# Tuning a minibinder against a Cupriavidus YbaK domain protein

The starting design is a helical minibinder of 63 residues that lays its third and fourth helices against a YbaK/aminoacyl-tRNA synthetase-associated domain-containing protein from Cupriavidus.

Target sequence, possibly a single domain: MISAQARHSLAHVLHRAVRSRLVLDAGDPCTITDAPPATGDAAGSVVVLTIASMGFRYMLFLRFGDDPATAGYYAATGDLRDALLERGNLCCGAINQDLGRHFPDLGMSTPYVLDAACLRHVDSLHPDHRADFDVVIGPAVHVAVTMCLFTRVPVDFHVAPDAEEATTDGELELF

Starting binder: SRLVEALQIMSEFADMNPEDRKELLKKFVEKGFLTEDEAAFLSYSDSDDFKQAVKQMVFSKLL

Predicted starting complex, target first:
């Protein structure tokens, strides 16, 4: 069981992690929109990470676009697979840090890669909560994000929306 | 321990050819490490990371 407050808080934690870790140049705009669960043929690969505790498992699925603009953004000077695994590790690490302020004894996995076709079957795992987002960075960088929560105990916590969605260029906004 | 049992099962399927992958998943379901739905999900992971994916799914549940 997961509360409505916790569902909103997980979305805010995820969005903050995406903006801080998947956006490489501070001037690049980052647009995150709700997406339906994947129902078609998802081509390519997905980077997977898990955060686990006694009370829940959190799974993160990052499907980076396989187009040249996205590949060039993340691996301009190195191996693409290693770069994407490192981005996933940093993104999930930020989520883990934020969740660690609310929950004890979290453990984060190392990242691995699956065939993206697995995403159309994620509901068969019976997550207590699933959310999907489309991420667009700058003009042409695309990342599809899926997160899942599997609870063993009731989950409730509060994280406010990212203040940057309400302000310009990092100026302080009162909340 | 359940962890040692899981590691022993993993070691029985070293080659990870398609038949070994099916048998590994079947064995984990039979031993209660995976649900049938989890095994079905993992069966779509025909990547070099199949063994890691199975390990992560099984071992994250043993925490």
């Amino acid at each position: 069981m997961i509360s409505a407050q916790a569902r909103h808080s997980l979305a805010h934690v995820l969005h903050r992690a995406v903006r801080s870790r998947l956006v490489l140049d501070a001037g690049d705009p980052c647009t995150i929109t709700d997406a339906p669960p994947a129902t078609g043929d998802a081509a390519g690969s997905v980077v997977v990470l898990t955060i686990a505790s006694m009370g829940f498992r959190y799974m993160l699925f990052l499907r980076f676009g396989d187009d040249p603009a996205t590949a060039g953004y993340y691996a301009a000077t190195g191996d693409l697979r290693d770069a994407l695994l490192e981005r996933g590790n940093l993104c999930c690490g930020a989520i883990n840090q934020d969740l660690g302020r609310h929950f004890p004894d979290l453990g984060m996995s190392t990242p691995y890669v699956l065939d993206a076709a697995c995403l159309r079957h994620v509901d068969s795992l019976h997550p207590d909560h699933r959310a999907d987002f489309d991420v667009v960075i700058g003009p042409a960088v695309h990342v599809a994000v899926t997160m899942c929560l599997f609870t063993r105990v009731p989950v409730d916590f509060h994280v406010a929306p990212d203040a940057e969605e309400a302000t310009t260029d990092g100026e302080l906004e009162l909340f | 321990s359940r962890l040692v049992e899981a590691l022993q099962i993993m070691s029985e399927f070293a080659d990870m050819n398609p038949e070994d992958r099916k048998e590994l998943l079947k064995k984990f379901v039979e031993k209660g490490f995976l649900t049938e739905d989890e095994a079905a999900f993992l069966s779509y992971s025909d990547s070099d990371d199949f063994k890691q994916a199975v390990k992560q799914m099984v071992f994250s549940k043993l925490l």

On the binder's helix 3, Phe41 sits among the target's Phe61, Leu114, Cys118, His121 and Leu125, while Tyr44 leans on target Cys118 and His121. Helix 4 runs across the target's strands, passing its Tyr112. Salt bridges link binder Glu38 to target Arg57 and binder Asp49 to target Arg81.

All structures and outcomes here are computer predictions, untested by experiment. Each variant is compared with the working design, the best one so far.

## 1. E38R, F41Y, D49A, L63I

Together, E38R, F41Y, D49A and L63I leave computed binding about level. The binder adopts a different pose, in which none of the four positions touches the target steadily and both salt bridges are gone. These contacts do not explain the tie. The starting sequence remains the working design.

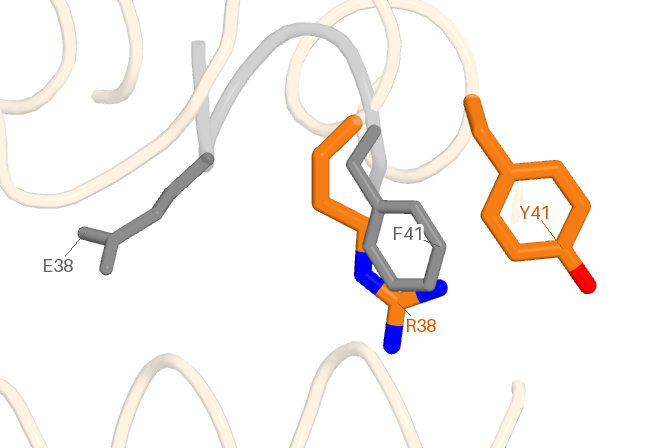
F41Y and E38R with the old binder laid onto the new pose, old side chains gray and new ones orange; target residues, blue in close-ups, are too distant to draw. Here and below, any dashes link polar atoms that lie close in one sampled model; the discussion ignores those that don't recur across predictions.

## 2. F41K

F41K comes out far behind in the prediction and is dropped. The binder can no longer be placed reliably. Phenylalanine occupies a largely nonpolar patch, and the likely problem is the cost of burying a charged lysine there.

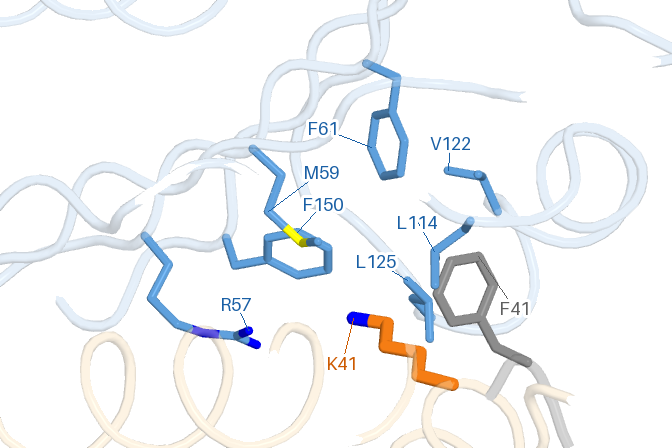
F41K laid onto the earlier pose, among target residues including Phe61, Leu114 and Leu125.

## 3. E38D, F41L, D49K, S60D

Computed binding falls steeply with E38D, F41L, D49K and S60D, so the set is discarded. No dependable pose emerges. Lys49 would put a positive charge near target Arg81, a plausible source of repulsion, but four simultaneous mutations leave the cause open.

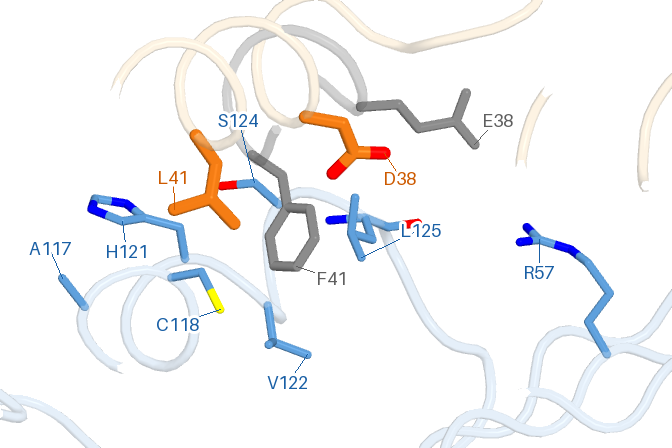
F41L and E38D laid onto the earlier pose, near target Arg57, Cys118, His121 and Leu125.

## 4. M57Y

M57Y comes out far ahead in the prediction and enters the working design. The binder's methionine, on helix 4, only grazes target Arg57 and Leu125, whereas tyrosine rests against target Met59. Its broad, rigid ring probably covers that nonpolar side chain better.

The neighbors adjust too: binder Phe41, Tyr44 and Ser60 gain contact with target Met59, Asp115 and Thr50, respectively. Binder Asp49 lets go of target Tyr112 and the Val113 backbone, and Ser60 loses its hydrogen bond to target Arg152.

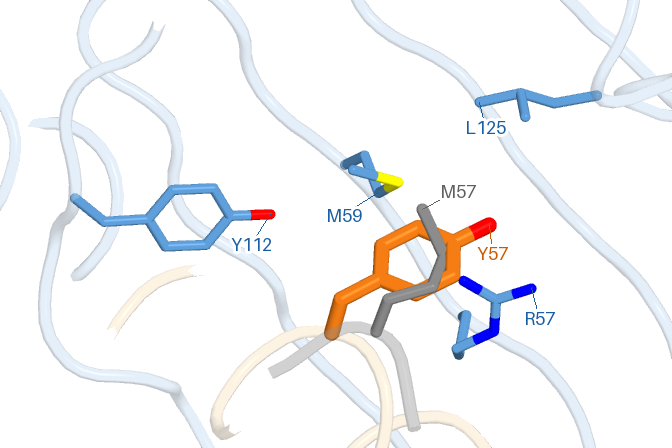
M57Y with target Arg57, Met59, Tyr112 and Leu125.

## 5. Q56E

Q56E makes little difference to computed binding and is not kept. Like glutamine, glutamate lies against target Ser109 and Tyr112, and it still hydrogen-bonds to Thr110, though no longer to the backbone. Similar shape may matter more than charge here.

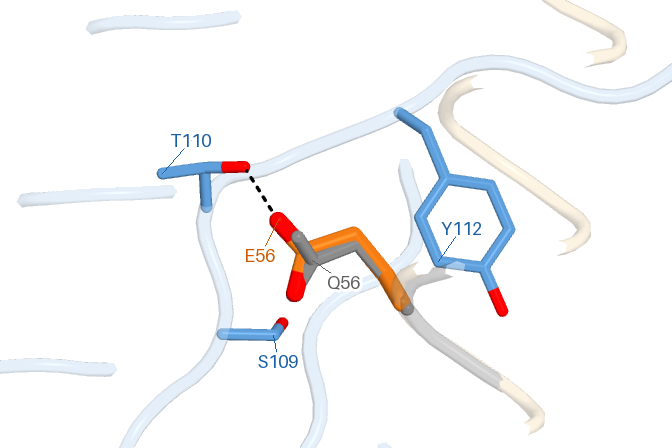
Q56E beside target Ser109, Thr110 and Tyr112.

## 6. F41H, Y44I, Q52R, A53D

The combination of F41H, Y44I, Q52R and A53D lands far behind in the prediction and is set aside. The pose changes, and all four positions lose their steady contacts, including Tyr44's hydrogen bonds to target Asp115, Arg120 and His121. Removing that ring while making positions 41 and 53 more polar may unseat both helices.

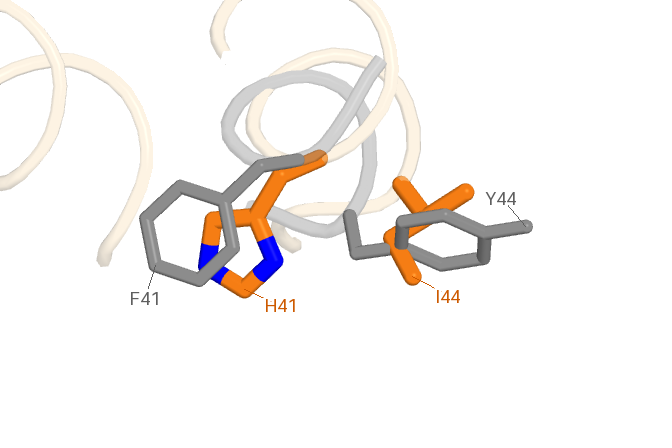
Y44I and F41H with the old binder laid onto the new pose, and no target residue near enough to draw.

## 7. D37N, L42Q, Y44F, Q52T

With D37N, L42Q, Y44F and Q52T, computed binding goes down sharply, and the working design stands. The binder's placement becomes uncertain. Phe44 keeps the ring but lacks the hydroxyl for hydrogen bonding near target Arg120 and His121. That is one suspect; another is polar glutamine replacing Leu42, which hardly meets the target but may support the binder's fold.

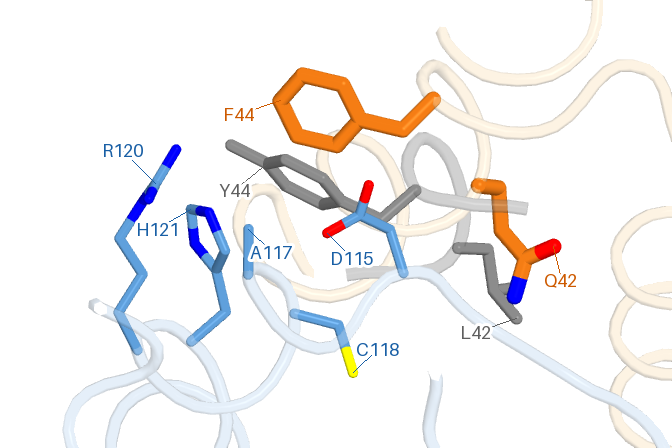
Y44F and L42Q laid onto the earlier pose, near target Asp115, Arg120 and His121.

## 8. Q56M

Q56M ties with the working design in the prediction and is left out. Methionine preserves the packing against target Ser109 and Tyr112 but gives up the hydrogen bond to Thr110. Binder Asp49 regains its bond to the target's Val113 backbone, which may compensate.

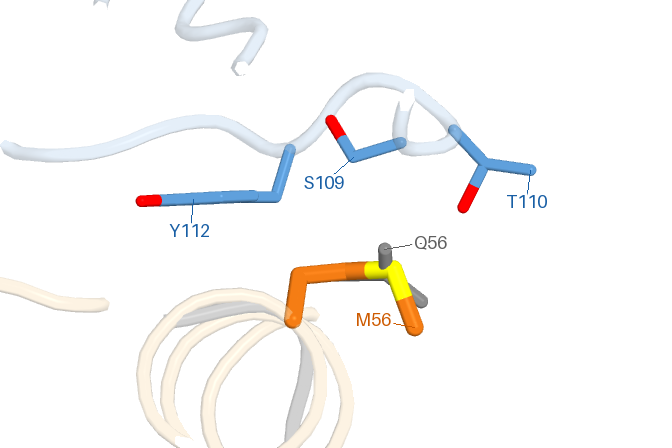
Q56M beside target Ser109, Thr110 and Tyr112.

## 9. F41L

Computed binding goes up with F41L, which joins M57Y in the working design. Leucine retains target Leu114 and Cys118 but no longer reaches Met59, Phe61 or Leu125, while binder Ala40 now meets target His121. A smaller nonpolar residue may let helix 3 settle more comfortably. Variant 3 also contains this mutation, a reminder that a losing group says little about each member.

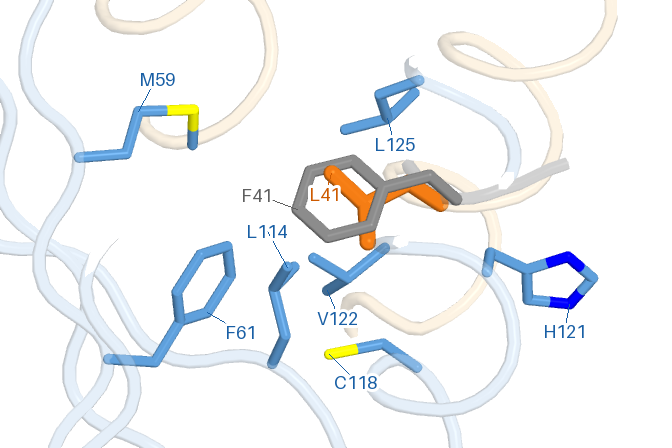
F41L among target residues including Phe61, Leu114, Cys118 and His121.

## 10. E38W, Y44I, S45V, L63I

E38W, Y44I, S45V and L63I put the design far behind in the prediction, and none is retained. Without a trustworthy pose, only the old contacts offer clues. Trp38 cannot form the salt bridge to target Arg57, and Ile44 lacks the ring and hydroxyl that engage the target helix around His121.

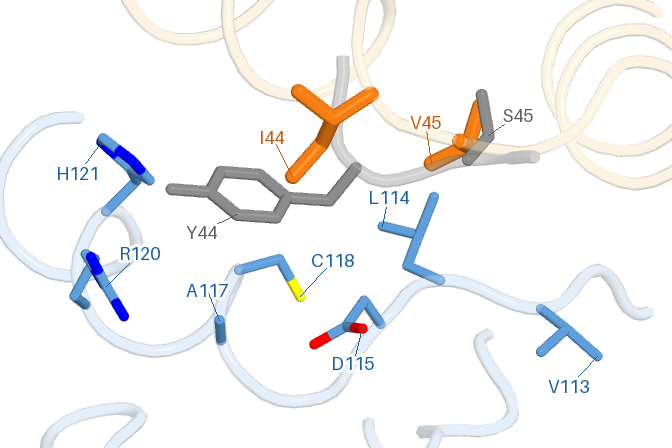
Y44I and S45V laid onto the earlier pose, near target Leu114, Asp115, Cys118 and His121.

## 11. Y57W

After Y57W, computed binding is essentially unchanged, so tyrosine stays. Tryptophan keeps the contact with target Met59 and adds Leu125, while binder Leu41 trades target Leu114 for Val122. Either aromatic side chain seems able to fill this space.

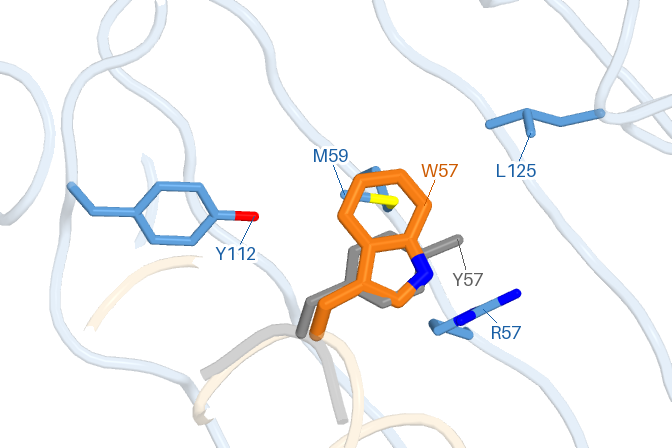
Y57W with target Arg57, Met59, Tyr112 and Leu125.

## 12. D37S, L42F, A53Y, Q56M

A large drop in computed binding follows D37S, L42F, A53Y and Q56M, and the variant is discarded. Its pose is unreliable. Binder Ala53 already touches target Tyr112, so a bulky tyrosine could crowd that spot. Q56M alone is neutral in variant 8, which points tentatively to the other mutations.

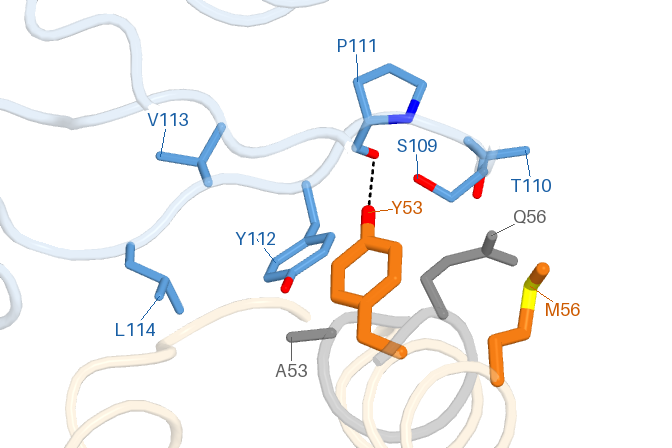
A53Y and Q56M with target residues Ser109 through Leu114.

## 13. E38D

E38D finishes about even in the prediction and is not adopted. The shorter aspartate loses the salt bridge to target Arg57 and only brushes Leu125. Elsewhere, binder Ser60 meets target Arg57, binder Lys61 brings a like charge close to it, and the binder's Leu63 backbone bonds to target Arg152. The salt bridge appears dispensable.

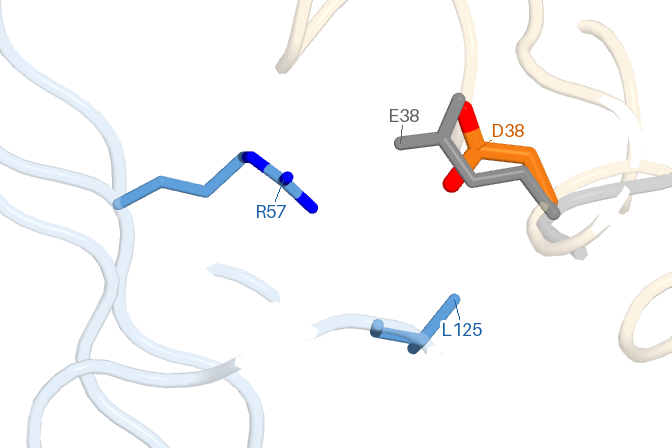
E38D with target Arg57 and Leu125.

## 14. Q52F

Computed binding holds steady with Q52F, leaving the working design as it is. A hydrogen bond to target Thr110 gives way to ring packing against Thr110 and Tyr112. Binder Gln56 also loses its contact with target Ser109 and a bond to Thr110, so gains and losses may cancel.

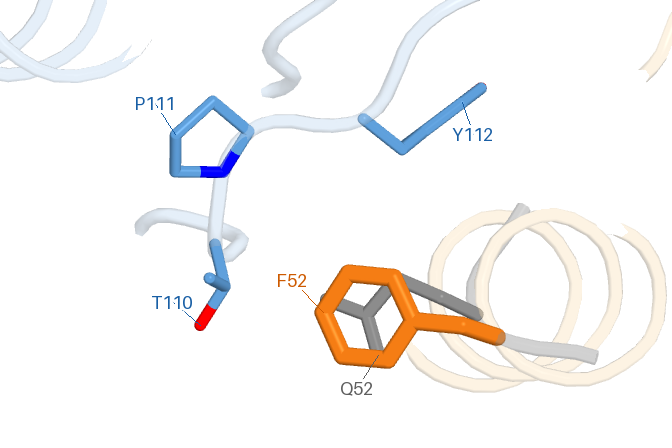
Q52F beside target Thr110, Pro111 and Tyr112.

## 15. S45A, D49E, Q52L, S60A

S45A, D49E, Q52L and S60A together come out ahead in the prediction, and all four are carried forward. The longer Glu49 keeps the salt bridge to target Arg81, packs against Arg81 and Val113, and hydrogen-bonds to the Val113 backbone. Leu52 exchanges a bond to target Thr110 for nonpolar contact with Tyr112.

Both alanines behave like the serines they replace, with Ala45 skimming target Val113 and Leu114 and Ala60 resting on target Thr50. The contacts suggest that positions 49 and 52 matter, but no variant isolates these mutations.

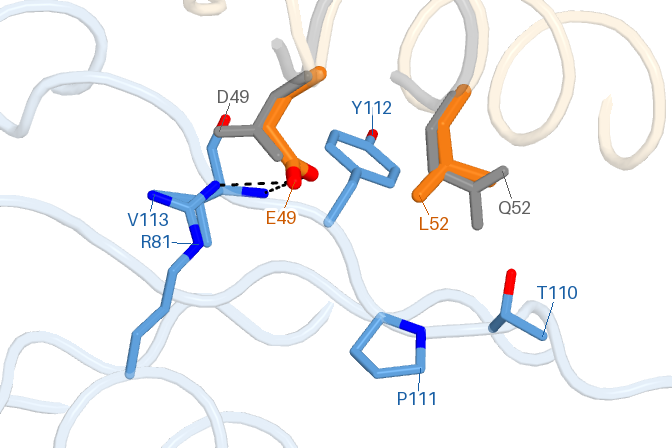
D49E and Q52L with target Arg81 and Thr110 through Val113.

## 16. L63R

L63R neither gains nor loses ground in the prediction and is passed over. At the binder's C-terminus, arginine preserves leucine's contacts with target Ala52, Ser53 and Arg152 and adds hydrogen bonds to the backbones of Ala52 and Asp105. Such bonds may be worth little at a chain end, where water can compete.

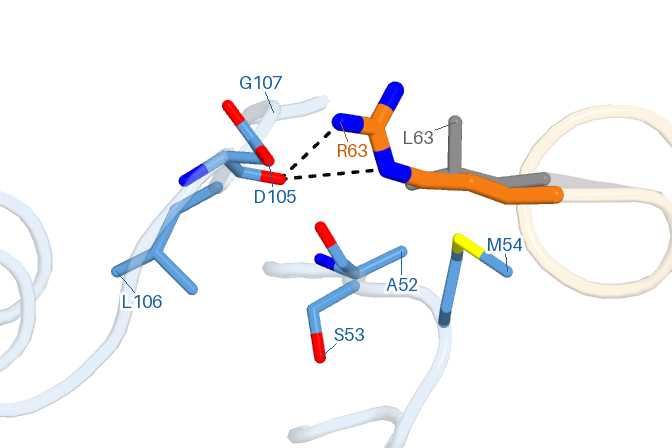
L63R near target Ala52, Ser53 and Asp105.

## 17. Q56E

On the updated working design, Q56E again leaves computed binding level, and glutamine remains. Glutamate keeps the packing with target Ser109 and Tyr112 and the hydrogen bonding to Thr110, which it now also packs against. The added charge brings no evident advantage.

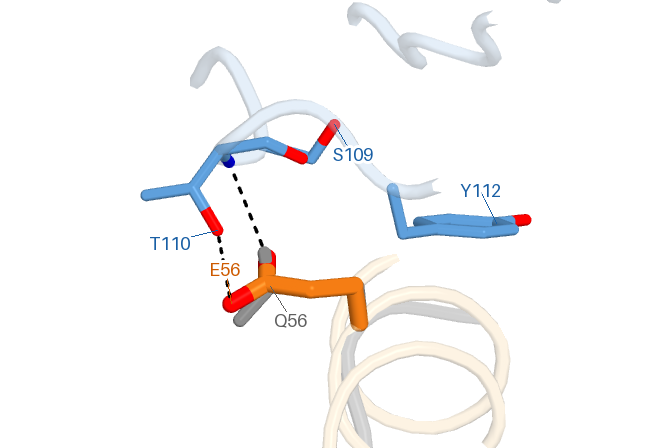
Q56E with target Ser109, Thr110 and Tyr112.

## 18. L63F

The prediction for L63F is a draw, so leucine is retained. Phenylalanine maintains the contacts with target Ala52, Ser53 and Arg152 and extends to Gly107. The bond to Arg152 uses the binder's backbone, which may help explain why such different side chains are tolerated.

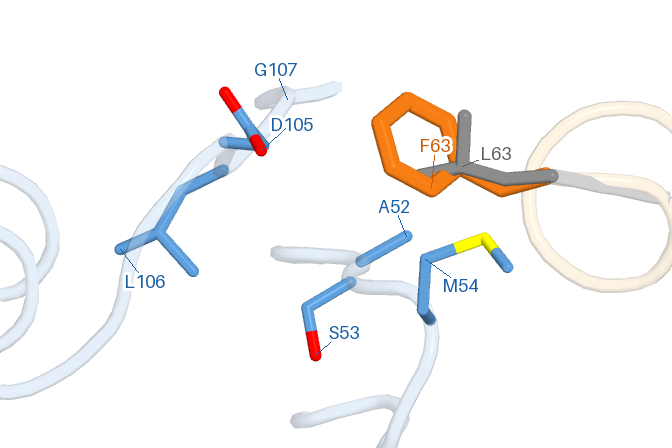
L63F near target Ala52, Ser53 and Gly107.

## 19. Y44E

Y44E sends computed binding far down and is rejected. No convincing pose remains. Tyrosine spreads across target Asp115, Ala117, Cys118 and His121 and hydrogen-bonds to His121. Glutamate probably cannot replace that flat surface, and it would bring a negative charge close to Asp115.

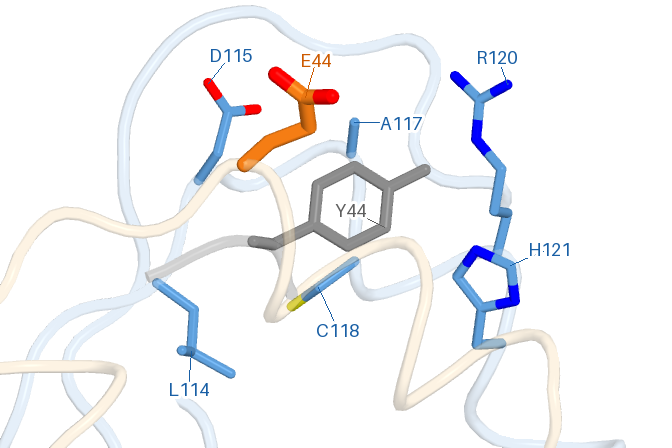
Y44E laid onto the earlier pose, near target Asp115, Ala117, Cys118 and His121.

## What this target wants from a binder

The best design is variant 15, which carries F41L, S45A, D49E, Q52L, M57Y and S60A. It comes out far ahead of the start in the prediction, with a confidently modelled interface.

Final binder: SRLVEALQIMSEFADMNPEDRKELLKKFVEKGFLTEDEAALLSYADSDEFKLAVKQYVFAKLL

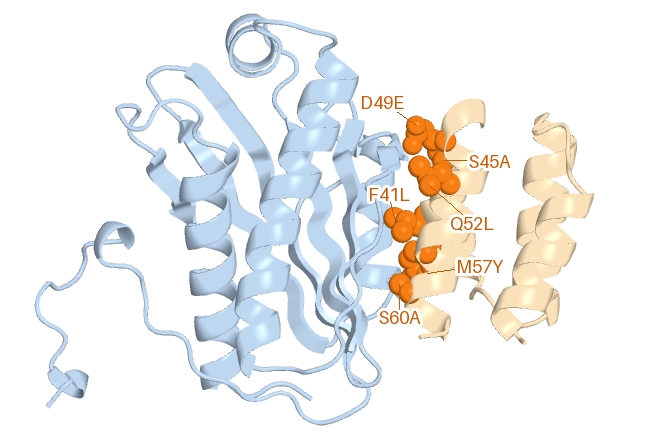
The whole final complex, with the target pale blue, the binder pale orange and side chains that differ from the start as orange spheres.

On the binder's helix 3, the predictions favor tyrosine at 44, against target Cys118 and His121, and a nonpolar residue at 41, where leucine outperforms phenylalanine. On helix 4, they favor tyrosine or tryptophan at 57, over target Met59. As a group, they also favor glutamate at 49 facing target Arg81, leucine at 52 on target Tyr112, and alanines at 45 and 60.

Binder positions 56 and 63 accept varied side chains, and 38 tolerates a shorter acid, without predicted gain. The clearest things to avoid are lysine at 41 and glutamate at 44, each of which sharply lowers computed binding alone. Every other replacement of Tyr44 or Ala53 also falls far behind, though only alongside other mutations, so the cautious reading of the predictions is to keep the tyrosine at 44 and keep 53 small.